Minibinder variants against the B5 domain of phenylalanine--tRNA ligase

A binder at this site had to cover nonpolar side chains on the target's helices while accommodating the acidic and basic groups beside them and an adjoining loop of mixed polarity. The target was the B5 domain of the phenylalanine--tRNA ligase beta subunit from Chlamydia pneumoniae, and the binder was an 87-residue minibinder. All structures and outcomes here were computed predictions, and binding was never measured.

Target sequence: RELKEVALRPKTLQRILGKSFSIEILSQKLQSLGFSTTPQETSLLVKVPSYRHDINEEIDLVEEICRTESWNIETQNP

Starting binder: SLEDRLRRFRAFAEQIIRDYEEFGVDTEGAREAAEVGVRAIREGDAEALAEFIEDYARTHPGSKHFHLALNAMYRLHNRVRELIAEQ

Predicted structure:
């Protein structure tokens, strides 16, 4: 069966997180979390593993990215 | 002036909230944090907002879009600190 594909845009991350991410960095982060990725001109196409029923939309991927950034925020916050 | 700083803070908070709502993210926590932030700016001290965020993190782990909710609150906290520093 074909895997679900979700597009992730750096522009969405800028709007929601207030942070800029390159497509390369987003790809590296998502690959480390078990996603397959294909760079596109202004977005990253993400194949979602079938066992990740919680990933349906772009915002769910933004949550995954945010989760990795939350550790950095916590360590910078005395 | 205080009124100007509060107006700028509220506009910042509302933009975050509108963006979250566009993407279907619950905003109840962020709205509460924004009101704590207004108080923090009036008082010149961000401590109450930091305490709110810590309490939220302790009481809501595993909630849907938990990290997005925290991110909104951290952005509000940073903005509060910036506006307090403009005095």
């Amino acid at each position: 069966r074909e895997l679900k594909e979700v597009a992730l845009r750096p522009k969405t991350l800028q709007r929601i997180l207030g942070k800029s991410f390159s497509i390369e960095i987003l790809s590296q982060k998502l690959q480390s979390l078990g996603f397959s990725t294909t760079p596109q001109e202004t977005s990253l196409l993400v194949k979602v593993p079938s066992y990740r029923h919680d990933i349906n939309e772009e915002i769910d991927l933004v949550e995954e990215i945010c989760r990795t950034e939350s550790w950095n925020i916590e360590t910078q916050n005395p | 002036s205080l009124e100007d700083r509060l107006r700028r803070f509220r506009a910042f908070a509302e933009q975050i909230i509108r963006d979250y709502e566009e993407f279907g993210v619950d905003t109840e926590g962020a709205r509460e944090a924004a009101e704590v932030g207004v108080r923090a700016i009036r008082e010149g001290d961000a401590e109450a907002l930091a305490e709110f965020i810590e309490d939220y993190a302790r009481t809501h782990p595993g909630s849907k879009h938990f990290h997005l909710a925290l991110n909104a609150m951290y952005r509000l906290h940073n903005r509060v600190r910036e506006l307090i520093a403009e005095q």

At the start, binder helix 1 lay against target Thr12, Arg15, Ile16 and Ile59. Helix 4 and the loop before it met Ile16, Leu17 and the target helix around Glu63. Each trial edited the working design, meaning the best variant up to that point.

In trial 1, Phe23Val in helix 1 made the modelled interaction weaker. The phenylalanine had rested against target Thr12, Ile16 and Ile59, whereas valine reached only the isoleucines. The smaller side chain probably left this largely nonpolar patch underfilled, and Phe23 was kept.

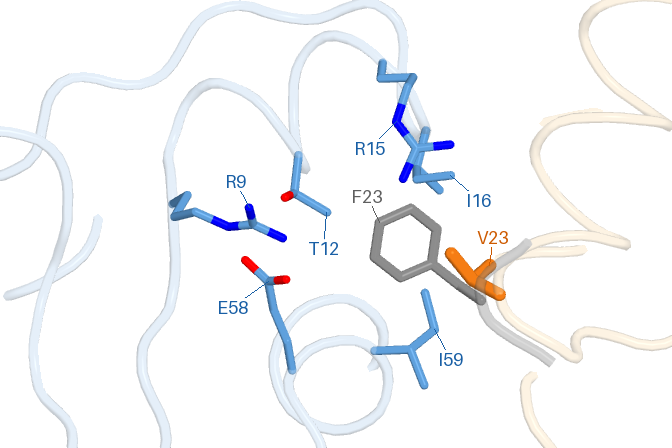
Binder Phe23Val, with the old side chain in gray, the new one in orange, and target residues including Thr12, Ile16 and Ile59 in blue. Only one of the repeated predictions is pictured each time, with dashes for its possible hydrogen bonds; some don't hold up in repeat predictions, and the text doesn't count them.

Trial 2, His65Tyr in the loop before helix 4, left the modelled interaction about the same. Tyrosine preserved histidine's hydrogen bond to target Asp60 and its contact with Glu63, and added packing against Ile59 and Asp60. Either polar ring seemed to suit the position, and the working design stayed as it was.

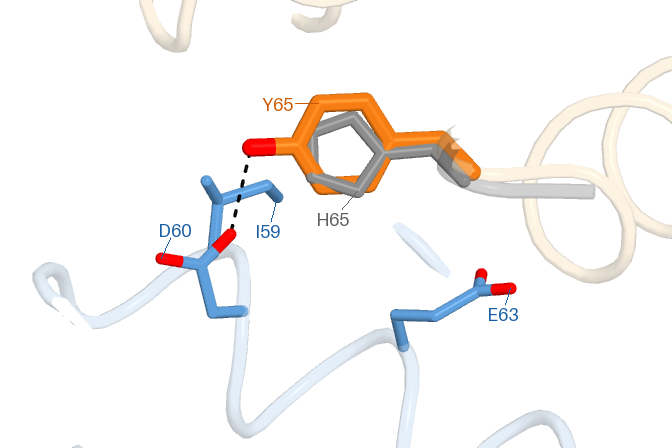
Binder His65Tyr beside target Ile59, Asp60 and Glu63.

Trial 3 combined Asp19Trp and His65Arg, and the modelled interaction became much weaker. In helix 1, tryptophan replaced a salt bridge to target Arg15 with packing, and binder Glu22 lost its bridge to that arginine too. Arg65 formed salt bridges with target Asp60 and Glu63, while binder His67 lost a hydrogen bond to Glu63. Leaving Arg15 without its acidic partners may have been costly, but either edit could have been responsible. Both were dropped.

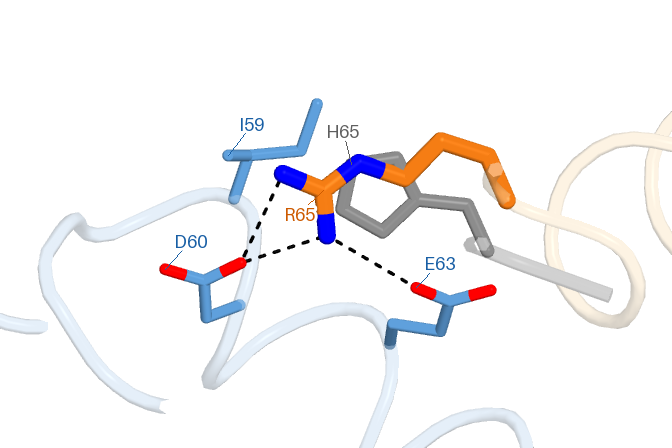
Binder His65Arg with target Ile59, Asp60 and Glu63.

With Glu47Arg and Leu68Ile in trial 4, the modelled interaction grew stronger. Position 47 in helix 3 had no lasting contact with the target in either form. In helix 4, Ile68 retained leucine's packing against target Ile59, Val62 and Glu63 and its backbone hydrogen bond to Glu63, but touched Ile16 in place of Cys66. Branching nearer the backbone may have fitted this nonpolar surface better, although neither edit was tested alone. Both entered the working design.

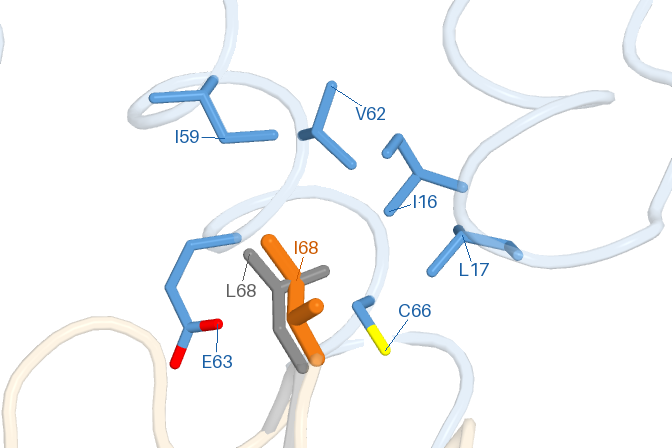
Binder Leu68Ile among target Ile16, Leu17, Ile59, Val62, Glu63 and Cys66.

Asp19Glu and Glu22Asp, in trial 5, made little difference to the modelled interaction. Both helix 1 positions still formed salt bridges with target Arg15, whose flexible side chain could apparently accommodate either length of acid. The edits were not kept.

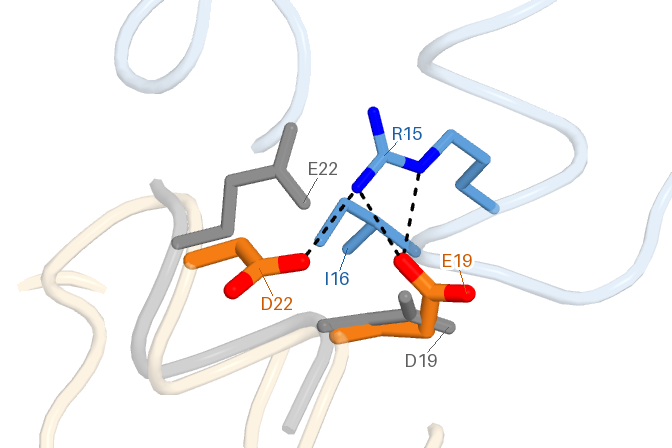
Binder Asp19Glu and Glu22Asp near target Arg15 and Ile16.

Trial 6 introduced Val25Met and Asn78Lys, and the modelled interaction held roughly steady. In the loop after helix 1, methionine reached target Ile16 as well as Ile59, but binder Tyr20 lost its own contact with Ile16, perhaps cancelling any benefit. Position 78 in helix 4 only grazed target Pro78 before and after. Neither edit was retained.

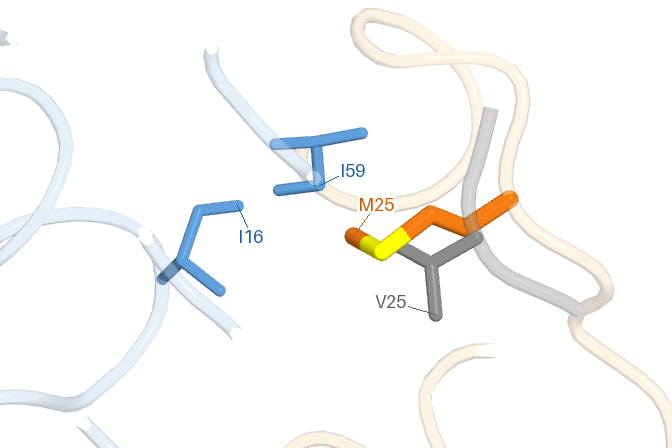
Binder Val25Met with target Ile16 and Ile59.

In trial 7, His65Val and Arg75Leu weakened the modelled interaction greatly. Valine could not supply the hydrogen bond to target Asp60 and scarcely reached Ile59 and Glu63. In helix 4, Arg75 had bonded to the backbone of target Ile16 and lain against Leu17, whereas leucine only brushed them. Losing polar anchoring and packing at both positions was a likely cause, and the pair was discarded.

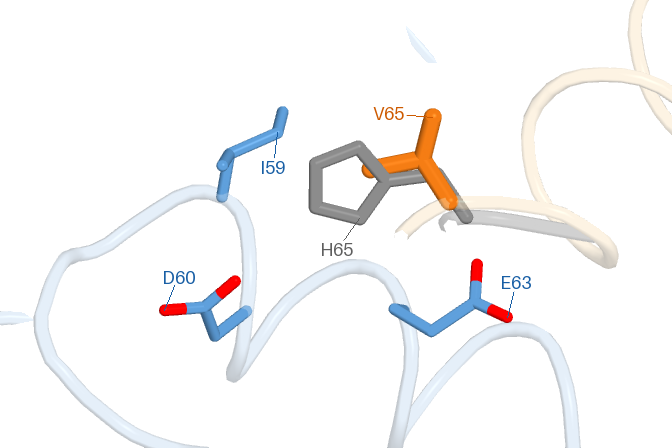
Binder His65Val opposite target Ile59, Asp60 and Glu63.

Asn78Val alone, in trial 8, left the modelled interaction essentially unchanged. The asparagine's marginal contact with target Pro78 disappeared, suggesting that this position contributed little. The working design kept Asn78.

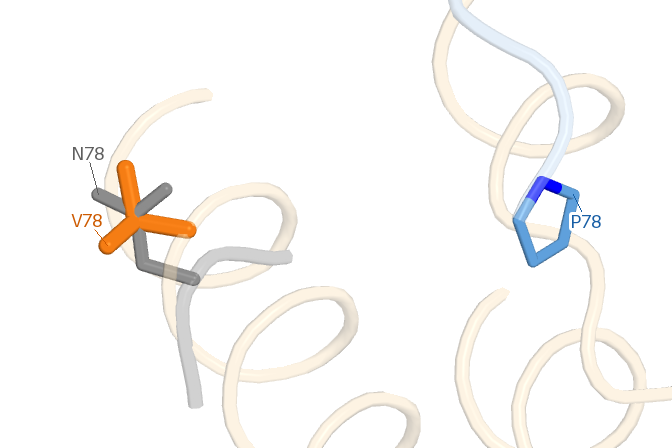
Binder Asn78Val near target Pro78.

Trial 9 paired Arg75Leu with Asn78Val and gave a weaker modelled interaction. The hydrogen bond to the backbone of target Ile16 was lost again, along with most of the contact with Leu17. Because Asn78Val had been neutral alone, Arg75Leu was the probable cause. The steeper decline in trial 7 then suggested that His65Val had carried a cost of its own. Neither edit went forward.

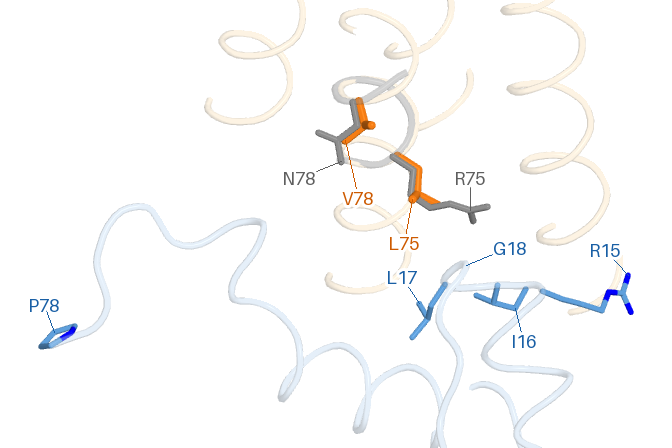
Binder Arg75Leu and Asn78Val with target residues including Ile16, Leu17 and Pro78.

After His65Tyr and Tyr74Val in trial 10, the modelled interaction was slightly stronger. Tyr65 kept the hydrogen bond to target Asp60 and also packed against it, while position 74 in helix 4 switched from target Ile73 to Trp71. Binder Ile53 now met Ile73, and binder Asp45 and the Ala46 backbone formed hydrogen bonds to target Asn77. The smaller valine may have let the target loop settle against helix 3. His65Tyr had been neutral alone, but in an earlier design, so the credit remained uncertain. Both edits were carried forward.

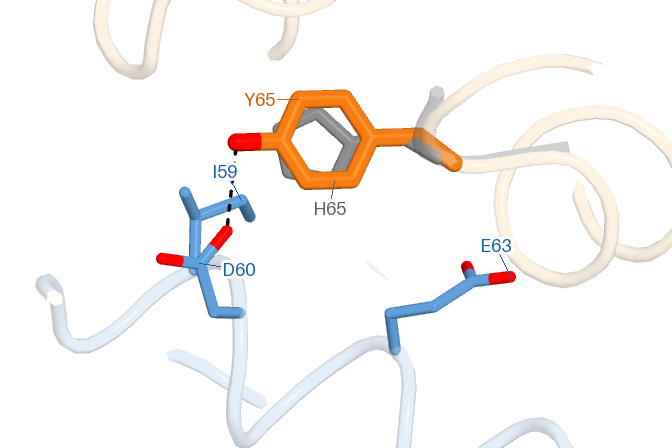
Binder His65Tyr alongside target Ile59, Asp60 and Glu63.

Trial 11 made the helix 4 edit His67Arg, and the modelled interaction got weaker. Arginine preserved the packing against target Glu63, Cys66 and Arg67 and the backbone hydrogen bond to Glu63, but lost histidine's side-chain bond to that glutamate. It also brought a positive charge close to the target's own Arg67. Repulsion and the missing bond plausibly both contributed, and His67 stayed.

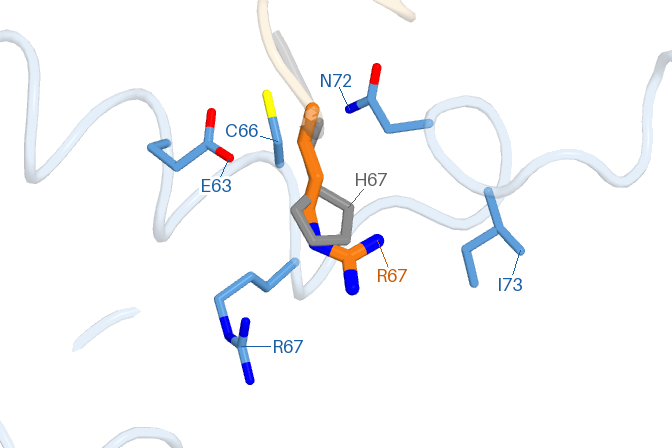
Binder His67Arg with target residues including Glu63, Cys66 and Arg67.

Glu54Leu in helix 3 strengthened the modelled interaction slightly in trial 12. The glutamate had hardly reached target Thr75, whereas leucine lay against target Trp71. Binder Ala57 also met that tryptophan, as Val74 lost contact with it. A nonpolar side chain probably suited the indole ring better than a carboxylate, and Leu54 joined the working design.

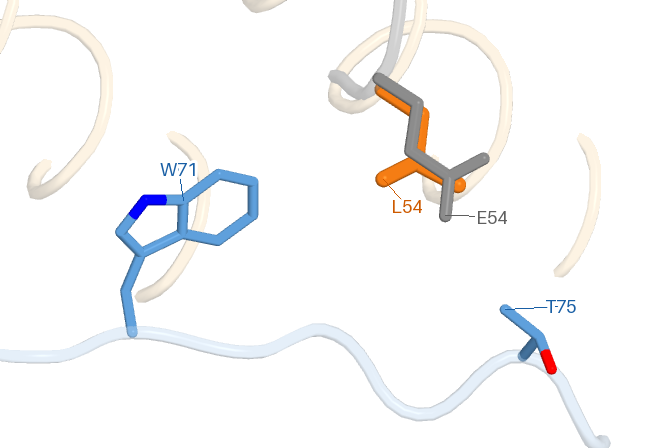
Binder Glu54Leu with target Trp71 and Thr75.

Trial 13, Ile53Trp with Tyr65Lys, produced a much weaker modelled interaction. Lysine touched the same target residues as tyrosine and replaced the hydrogen bond to Asp60 with a salt bridge. In helix 3, tryptophan kept the contact with target Ile73 and added Asn77, but binder Asp45, Ala46 and Arg47 all lost their hold on that asparagine. The bulky ring may have displaced the target loop, or flexible lysine may have been a poor substitute for a ring. Both edits were set aside.

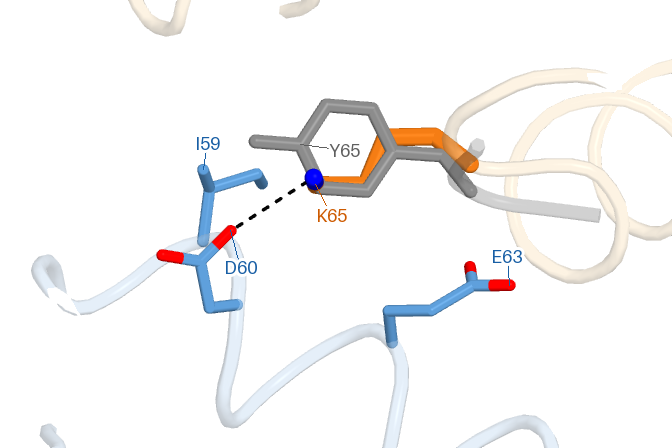
Binder Tyr65Lys facing target Ile59, Asp60 and Glu63.

With Phe66Tyr and Val74Gln in trial 14, the modelled interaction stayed about level. Position 66, at the start of helix 4, bonded to target Glu63 through its backbone with either side chain. Glutamine kept valine's contact with target Ile73 and added packing against Trp71 and a hydrogen bond to the Asn72 backbone, while binder Ala57 parted from Trp71. The added contacts brought no evident benefit, and the edits were not adopted.

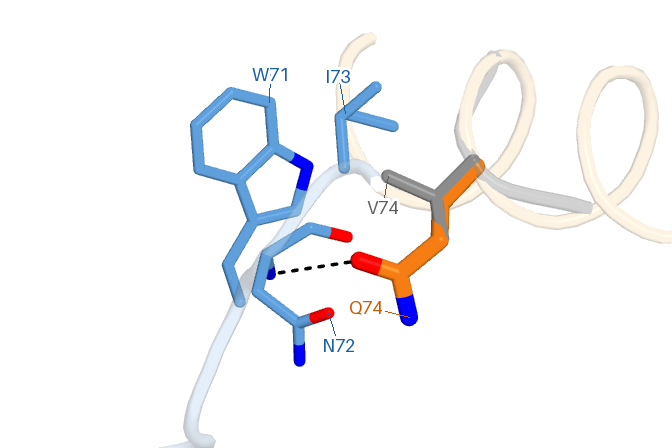
Binder Val74Gln beside target Trp71, Asn72 and Ile73.

In trial 15, Ala50Tyr in helix 3 left the modelled interaction weaker. Alanine had only skimmed target Ile73 and Glu74. Tyrosine bonded to their backbones and packed against them, Gln76 and Asn77, but binder Asp45, Ala46 and Arg47 again lost contact with Asn77. As may have happened in trial 13, a large ring seemed to disturb the seating of the target loop. Ala50 was kept.

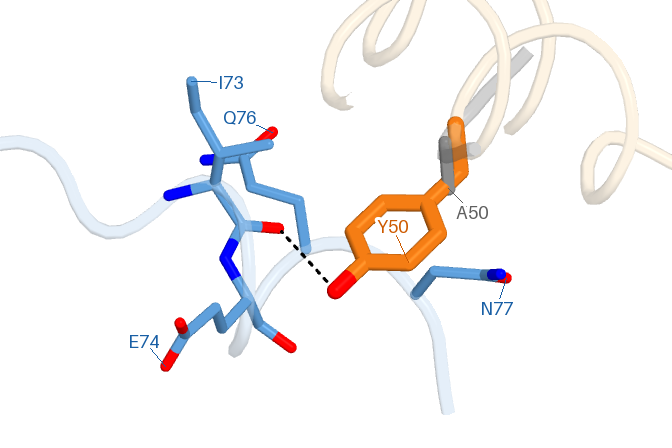
Binder Ala50Tyr with target Ile73, Glu74, Gln76 and Asn77.

The best design overall was that of trial 12, carrying Glu47Arg, Glu54Leu, His65Tyr, Leu68Ile and Tyr74Val. Its modelled interaction was much stronger than that of the starting binder, and its interface was predicted with confidence.

Final binder: SLEDRLRRFRAFAEQIIRDYEEFGVDTEGAREAAEVGVRAIREGDARALAEFILDYARTHPGSKYFHIALNAMVRLHNRVRELIAEQ

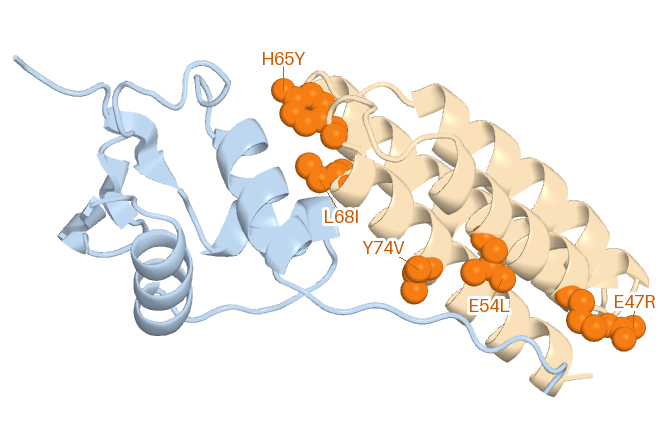
The final complex, with the target in pale blue, the binder in pale orange and side chains that differ from the start as orange spheres.

Taken together, the predictions favored a nonpolar center over target Ile16 and Ile59, with a large side chain such as phenylalanine at binder position 23 and, less certainly, isoleucine at 68. Around it they favored His67 bonding to target Glu63, Arg75 bonding to the target Ile16 backbone, and histidine or tyrosine at 65 facing target Asp60. Acids of either length at binder positions 19 and 22 paired with target Arg15. Along the target loop, the predictions leaned toward nonpolar side chains of modest size on the binder, with Leu54 against target Trp71, Ile53 against target Ile73, and a small Ala50. Binder positions 74 and 78 tolerated varied chemistry.

The predictions argued against shrinking binder Phe23, replacing Arg75 with leucine, placing arginine beside target Arg67, and crowding the target loop with a large ring on helix 3. Removing the acid at binder position 19 or putting arginine, lysine or valine at 65 also looked unfavorable, although those edits were seen only in combination with others.